Researcher: The target is an Actinomycetes protein of the polyketide cyclase / dehydrase and lipid transport family, with this sequence: MTEVCRTVPVPAKDIFAVLADGWSYAGWVVGASHIRDVDPNWPSVGSRIYHKSGPWPVQVADETEVLTMEQDRMLELRAKLWVLGDVRIRVSLLPLAERETEIRMEEHPTGGPVSMAPKVLQDLLLKPRNQEALGRLADLADGRGGGTP

The starting design is a minibinder of 93 residues: SKELEKEALELLKHFVHLELLLMIVKFAQITAALSDEDEEEEAEKDIKEFTDYMMKSMKKLKKAKNEKEARDVLRDARRKFIYEIKKVIRKRQ

Backbone model:
């Protein structure tokens, strides 16, 4: 399991609004591209985003599925790391203040080559991209939450 | 000492593991660069077959009891990588 945390000056509900908008997925997930479709009930358990993964031109059709969800608190996904295997990703939100939230992102390799690697290598591969993803997620949430009622 | 030898083996095994993962990534990138849009399905098949081989290499690496065995895994994987790249080049000519 690889874990990164980031505290951001954005309410948890605004961060979850980005998670709940499946069409925003490629904007914060590093390595995901071109959203082809989103199930209309995303982010309900079992709903999916249909997208492409990997660098052009070796993009492959891929799917990300919601495994568990708690409104404004947590979203857990099943996804793929391109050719390196399957992962389970959990994004958790802890409100510290009205406009201050700790985002925790946990990634568990569940199959394929990355799952066979020692934890040191899993951390080396996953932590930098997950830290970048949290930064992007915070930026999208800040832009969304800046709107008027 | 025996403790130093065990630590050296574990460092070597970590290094070899990283090299195996990098070869999977490099194989996918090179195969994609050599393949046109109408060859996408064959490229995916080639990438999957190479990845399966490298997972077997990782299993052998976990069982390696000494530096020679770990280095042999790396050598065999590098030879397989070169062989399979040449095969992809021939198929795309």
């Amino acid at each position: 399991m690889t874990e990164v945390c980031r505290t951001v000056p954005v309410p948890a509900k605004d961060i979850f609004a980005v998670l709940a908008d499946g069409w925003s997925y490629a904007g914060w997930v590093v390595g995901a591209s071109h959203i082809r479709d989103v199930d209309p009930n995303w982010p309900s358990v079992g709903s999916r985003i249909y997208h492409k993964s990997g660098p052009w031109p070796v993009q492959v059709a891929d799917e990300t599925e919601v495994l568990t969800m708690e409104q404004d608190r947590m979203l857990e996904l099943r996804a793929k790391l391109w050719v390196l295997g399957d992962v389970r990703i959990r994004v958790s939100l802890l409100p510290l203040a009205e406009r201050e939230t700790e985002i925790r992102m946990e990634e568990h390799p569940t199959g394929g080559p990355v799952s066979m690697a020692p934890k040191v290598l899993q951390d080396l591969l996953l932590k930098p991209r997950n830290q970048e993803a949290l930064g992007r997620l915070a930026d999208l949430a800040d832009g969304r939450g800046g709107g008027t009622p | 000492s025996k403790e130093l030898e065990k630590e050296a083996l574990e460092l070597l095994k970590h290094f070899v593991h990283l090299e195996l993962l990098l070869m999977i990534v490099k194989f996918a990138q090179i195969t994609a660069a050599l393949s046109d849009e109408d060859e996408e399905e064959e490229a995916e098949k080639d990438i999957k077959e190479f990845t399966d081989y490298m997972m077997k290499s990782m299993k052998k690496l976990k069982k390696a009891k000494n530096e020679k065995e770990a280095r042999d895994v790396l050598r065999d994987a590098r030879r397989k990588f070169i062989y399979e790249i040449k095969k992809v080049i021939r198929k795309r000519q």

How does it sit on the target?

Modeller: All the structures and outcomes here are computed predictions, with nothing measured at the bench. The binder uses two helices. Along helix 1, H14, H17 and L21 meet the target's largely nonpolar stretch from P113 to L121. Binder I24 bridges target P113, V83 and L84, binder V25, A28 and Q29 gather around target W82, and binder A32 reaches target V58. From helix 2, T51, M55, M58 and K59 together cover target G112, P113 and M116.

Researcher: The first step is V25M+D36T+E44Q. Binder V25 rests against target W82 and L84, while D36, in a loop, and E44, in helix 2, have no stable target contacts. What happens?

Modeller: The design ranks better, and all three replacements carry forward. M25 keeps the same partners, Q44 grazes target Q59 and V60, and T36 stays clear. Flexible methionine may fit the nonpolar patch more closely, or shedding two negative charges may help, but the effects cannot be separated.

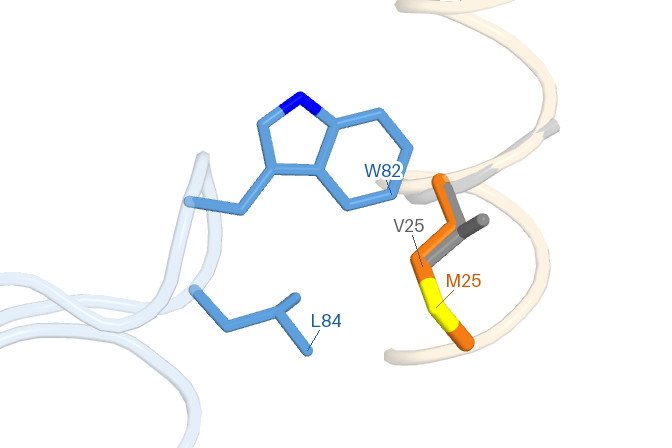
Binder V25M beside target W82 and L84, with the old side chain gray, the new one orange and target residues blue. These views use one predicted model apiece and draw its polar contacts as dashes; only those that persist from model to model count as bonds in the text.

Researcher: What about I24V+A28K? In the best design so far, I24 touches target L84 and P113, and A28 touches target V83.

Modeller: It ranks far worse. The binder has no reliable predicted placement, so there are no new contacts to interpret. Shortening one nonpolar side chain while putting a long, charged one beside target V83 plausibly spoils the fit of helix 1.

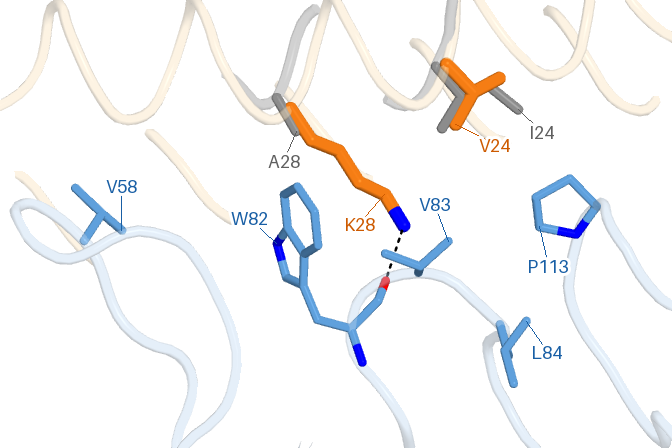
Binder I24V+A28K with target W82, V83, L84 and P113.

Researcher: And I24A alone, at that same contact with target L84 and P113?

Modeller: This also ranks far worse. Alanine loses both partners and only brushes target V83. Its single methyl group is probably too short to fill the space between the target's strand and helix.

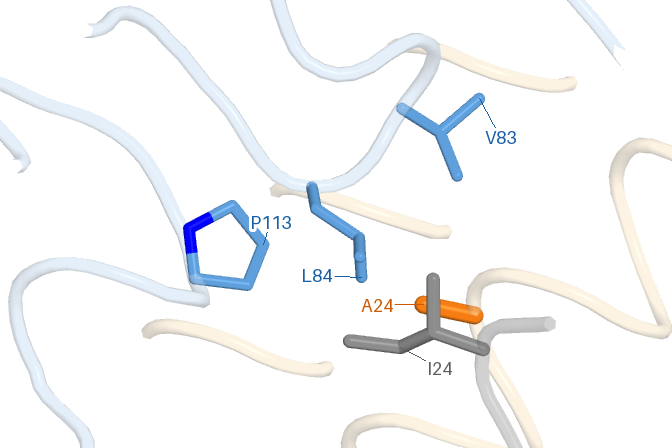
Binder I24A near target V83, L84 and P113.

Researcher: T31V changes a helix 1 residue with no lasting target contact. Does it matter?

Modeller: The rank is about the same, so T31 stays. Valine makes no stable contact either, so exchanging a hydroxyl for a methyl presumably offers the target nothing.

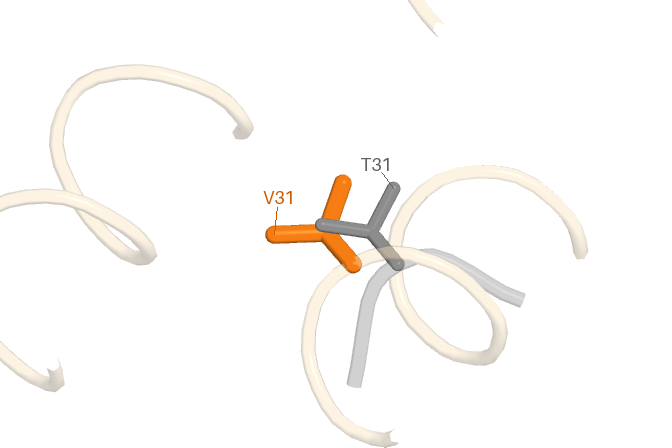
Binder T31V, with no target residue close enough to be drawn.

Researcher: Next is L21F+M58I. L21 in helix 1 lies against target P113, and M58 in helix 2 against target P113 and M116.

Modeller: That pair ranks far worse. F21 keeps target P113 and adds V114, A117 and L125, while I58 retains its partners. Binder H17 also gains target A117 and L121. These added contacts do not explain the drop. The rigid ring may crowd the site, or branched isoleucine may fit less well than methionine.

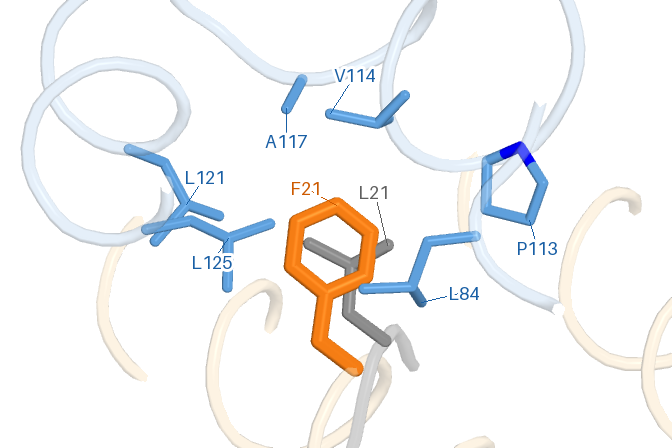
Binder L21F among target P113, V114, A117 and L125.

Researcher: How does H14Y+A28G+E40M fare? H14 sits on target P118, A28 on target V83, and E40, in helix 2, just reaches target Q59.

Modeller: It ranks worse. Y14 keeps target P118, G28 only skims target W82, and M40 has no stable partner. Binder L18 also loses its contact with target L121. Glycine is a reasonable suspect, since it removes a packing methyl and tends to loosen helices, but it is not isolated here.

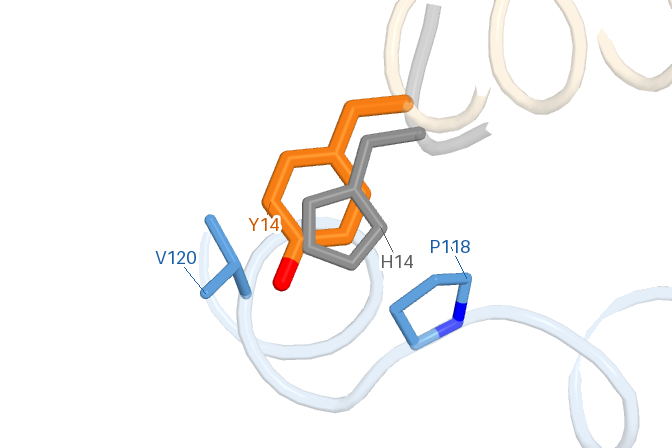
Binder H14Y beside target P118 and V120.

Researcher: What if E40H alone changes that light contact with target Q59?

Modeller: The ranking hardly moves, and E40 remains. Histidine brushes target Q59 just as glutamate does, which suggests that removing this charge achieves little by itself.

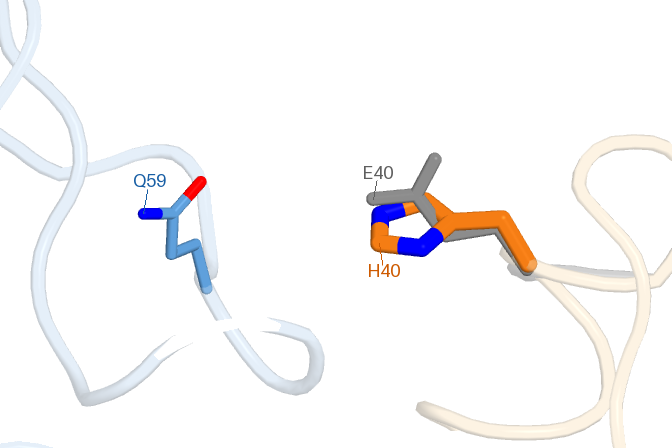
Binder E40H near target Q59.

Researcher: Consider H17M+E37P. H17 now touches target P118, and E37, at the start of helix 2, has no regular partner on the target.

Modeller: This ranks better and becomes the best design so far. M17 lies against target M116, A117 and L121, a nonpolar surface that probably suits methionine more than polar histidine. P37 makes no stable contact, but proline is often comfortable at the start of a helix and may contribute too.

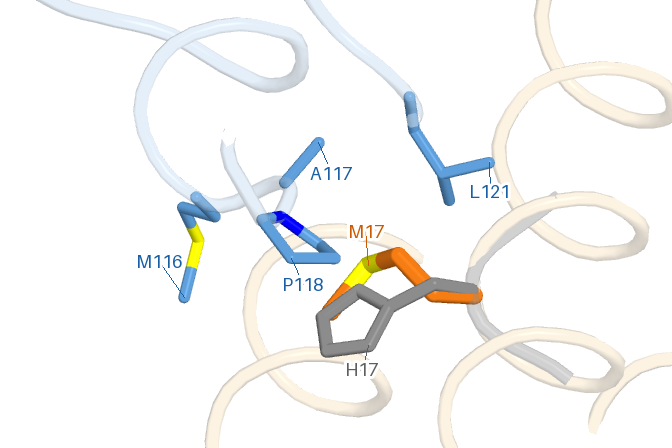
Binder H17M with target M116, A117, P118 and L121.

Researcher: K62 in helix 2 leans on target M116. What does K62Q do?

Modeller: It ranks about level and is not kept. Glutamine forms a hydrogen bond to the backbone of target M116. That bond may merely offset the lost packing and the cost of displacing water.

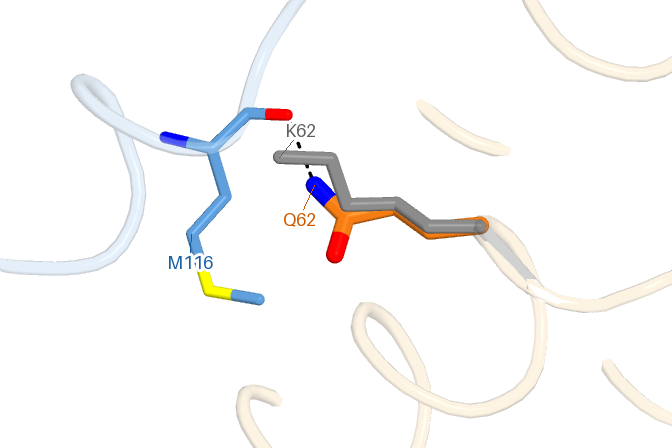
Binder K62Q beside target M116.

Researcher: And L18V+L21E in helix 1, where L18 meets target L121 and L21 meets target P113?

Modeller: The result ranks far worse, with no dependable arrangement of the complex. Burying glutamate's charge against a nonpolar patch is likely to be costly, although the shorter valine could also hurt.

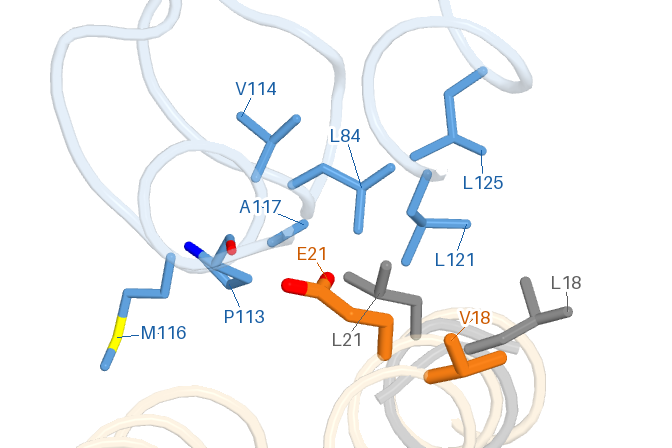
Binder L18V+L21E with target L84, P113, L121 and L125.

Researcher: H14M+A32K changes both ends of the contact face of helix 1. H14 touches target P118, and A32 touches target V58.

Modeller: Together they rank worse. M14 moves to target V120 and L121, while K32 keeps target V58 and hydrogen-bonds to the backbone of target Q59. However, binder I24 loses a contact with target V83. New contacts at the ends may come at the expense of the fit in the middle.

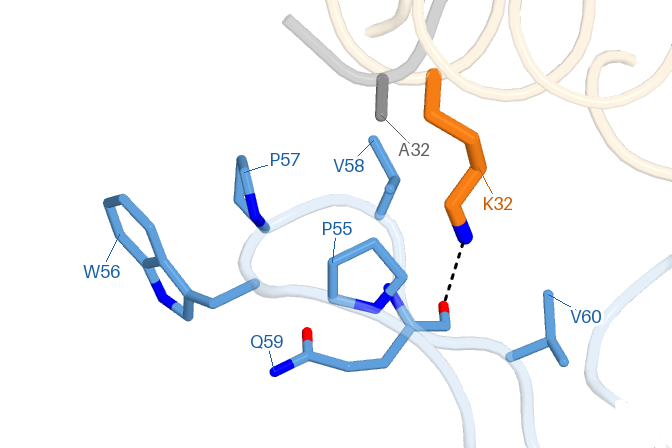
Binder A32K beside target residues P55 to V60.

Researcher: What about L21V+I47V+K62L? L21 rests on target P113, I47 in helix 2 grazes target V58 and V83, and K62 meets target M116.

Modeller: That combination ranks worse. V21 loses target P113 and only skims L84, L121 and L125, and L62 scarcely reaches target M116. V47 settles against target V58, and binder E40 gains a salt bridge with target K52. Those gains apparently fail to offset the thinner packing, perhaps chiefly at position 21.

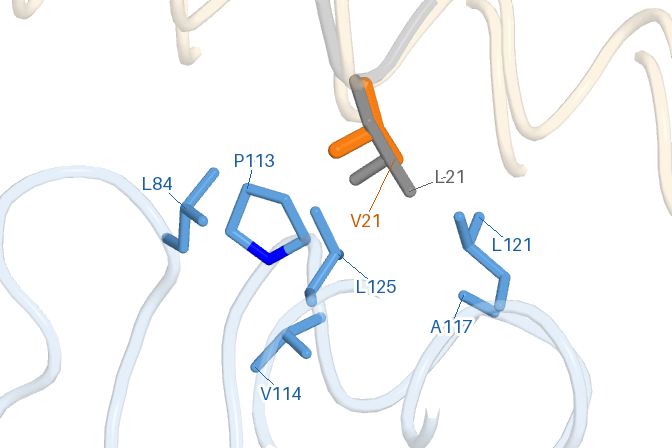
Binder L21V among target L84, P113, L121 and L125.

Researcher: In S35A+Q44V, loop residue S35 has no stable target contact, and Q44 lies against target V60. How does that go?

Modeller: It ranks worse than the best design so far. A35 brushes target P57 and V44 keeps target V60, so the contacts offer no clear cause. Valine is less favorable in helices than glutamine, and serine may help shape the loop.

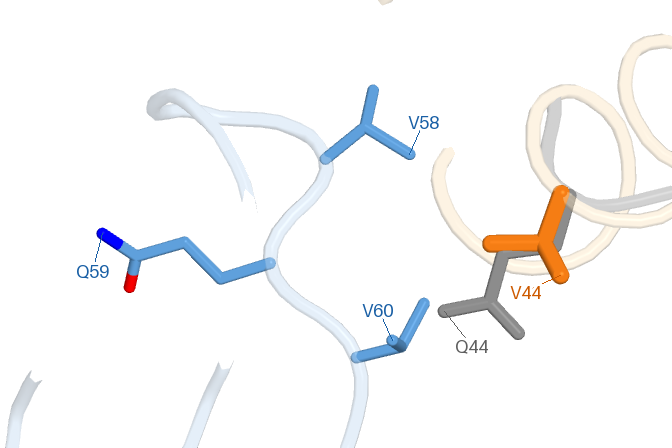
Binder Q44V with target V58, Q59 and V60.

Researcher: Then L18V+I24M. L18 touches target L121, and I24 now touches target V83 and P113.

Modeller: The design ranks far worse. V18 still meets target L121, but M24 keeps only target P113. Position 24 may need isoleucine's particular shape, which would fit the alanine and valine results. Still, both designs containing L18V fall sharply, so it may share the blame.

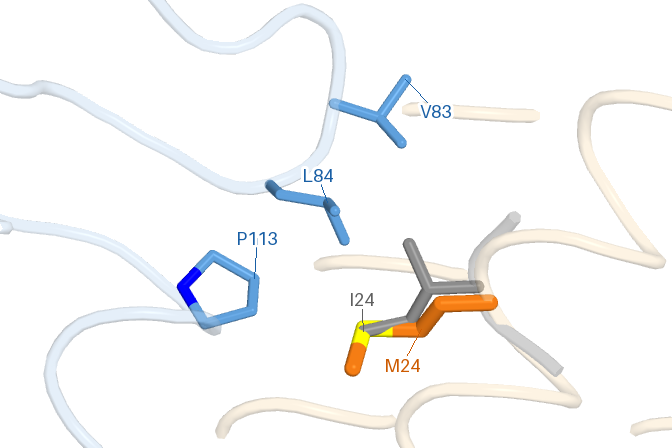
Binder I24M near target V83, L84 and P113.

Researcher: What does E40A do, given that E40 only grazes target Q59?

Modeller: It ranks better and is carried forward. A40 lightly touches target P57 and V58, and binder P37 now rests on target P57. Since histidine makes little difference here, small size probably matters more than lost charge, letting the start of helix 2 approach the target loop. The histidine design lacks P37, though, so the comparison is imperfect.

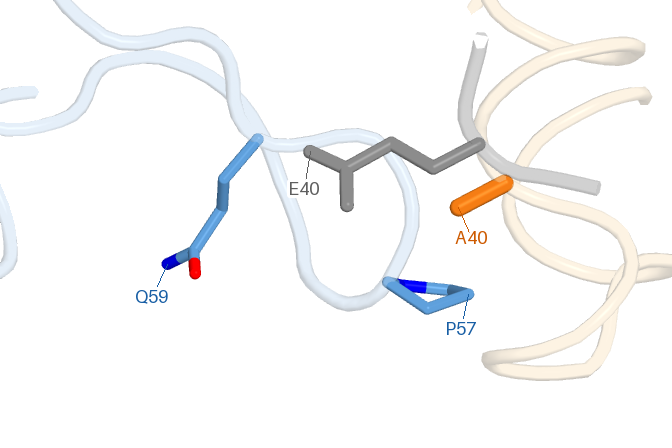
Binder E40A beside target P57 and Q59.

Researcher: How about E39Q+K62Q in helix 2? E39 has no lasting target contact, and K62 now just skims target M116.

Modeller: The rank is essentially unchanged, and neither is kept. Q39 stays clear of the target, while Q62 again bonds to the backbone of target M116. That hydrogen bond seems to add little predicted affinity.

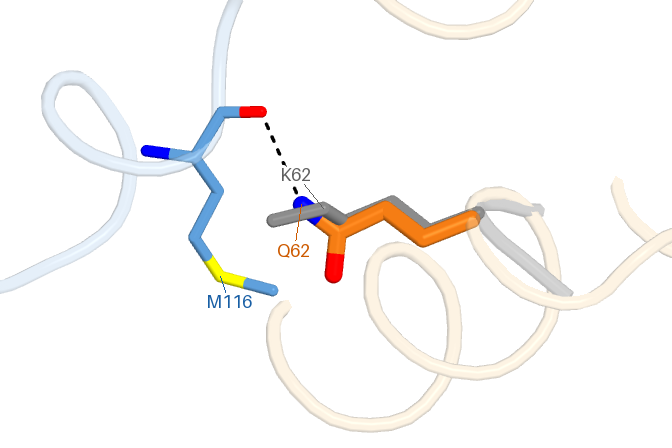
Binder K62Q next to target M116.

Researcher: And Q29M+M58G+K59R? Q29 lies on target W82, M58 on target P113 and M116, and K59 on target M116.

Modeller: This one ranks worse. M29 keeps target W82 and adds P55, which binder A32 loses. G58 and R59 only brush target M116, though binder M17 gains contact with it. Glycine probably leaves a hollow and weakens helix 2, but any of the three could contribute.

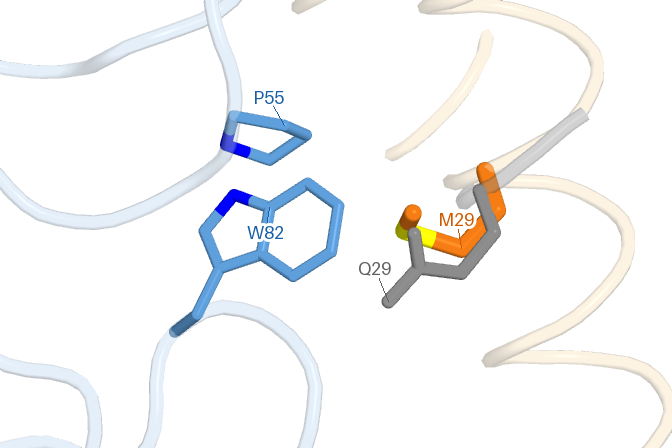
Binder Q29M with target P55 and W82.

Researcher: Which design is best overall?

Modeller: The one carrying H17M+V25M+D36T+E37P+E40A+E44Q. It ranks far better than the start, and its interface is predicted with confidence. Its sequence is: SKELEKEALELLKHFVMLELLLMIMKFAQITAALSTPDEAEEAQKDIKEFTDYMMKSMKKLKKAKNEKEARDVLRDARRKFIYEIKKVIRKRQ

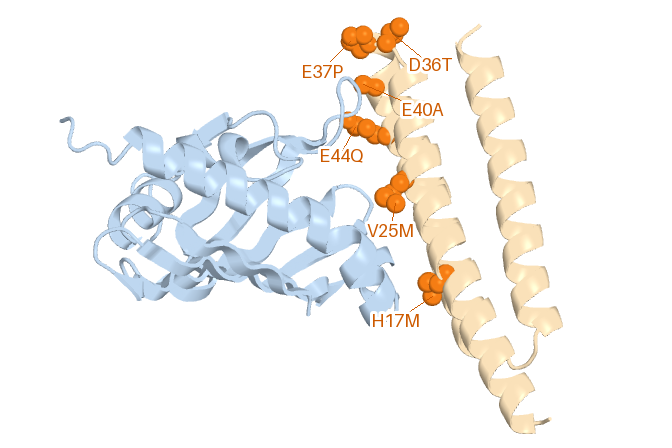
The whole final complex, with the target pale blue, the binder pale orange and side chains that differ from the start as orange spheres.

Researcher: So what does this target want from a binder?

Modeller: The predictions favor a closely fitted nonpolar face. At its center are binder I24, against target V83 and P113, and binder L21, also on target P113. The evidence is clearest for I24, where one replacement alone causes a large drop. Binder M17 and L18 cover target L121, binder M25 meets target L84, and binder M55 and M58 lay flexible chains over target P113 and M116.

Toward the target's strands and loops, the favored design has compact residues: A28 against target W82 and V83, and A32, P37 and A40 along the target's P55 to V58 loop. Of these, only A40 shows its benefit in isolation. Binder Q44 adds a neutral polar side chain that hydrogen-bonds to the backbone of target V58 and Q59.

The predictions argue against shrinking binder position 24. With less certainty, because the replacements come in groups, they also disfavor charge, an aromatic ring or a shorter chain at 21, methionine at 24, valine at 18 or 44, lysine at 28 or 32, and glycine at 28 or 58. They favor preserving the central fit over collecting extra contacts around it.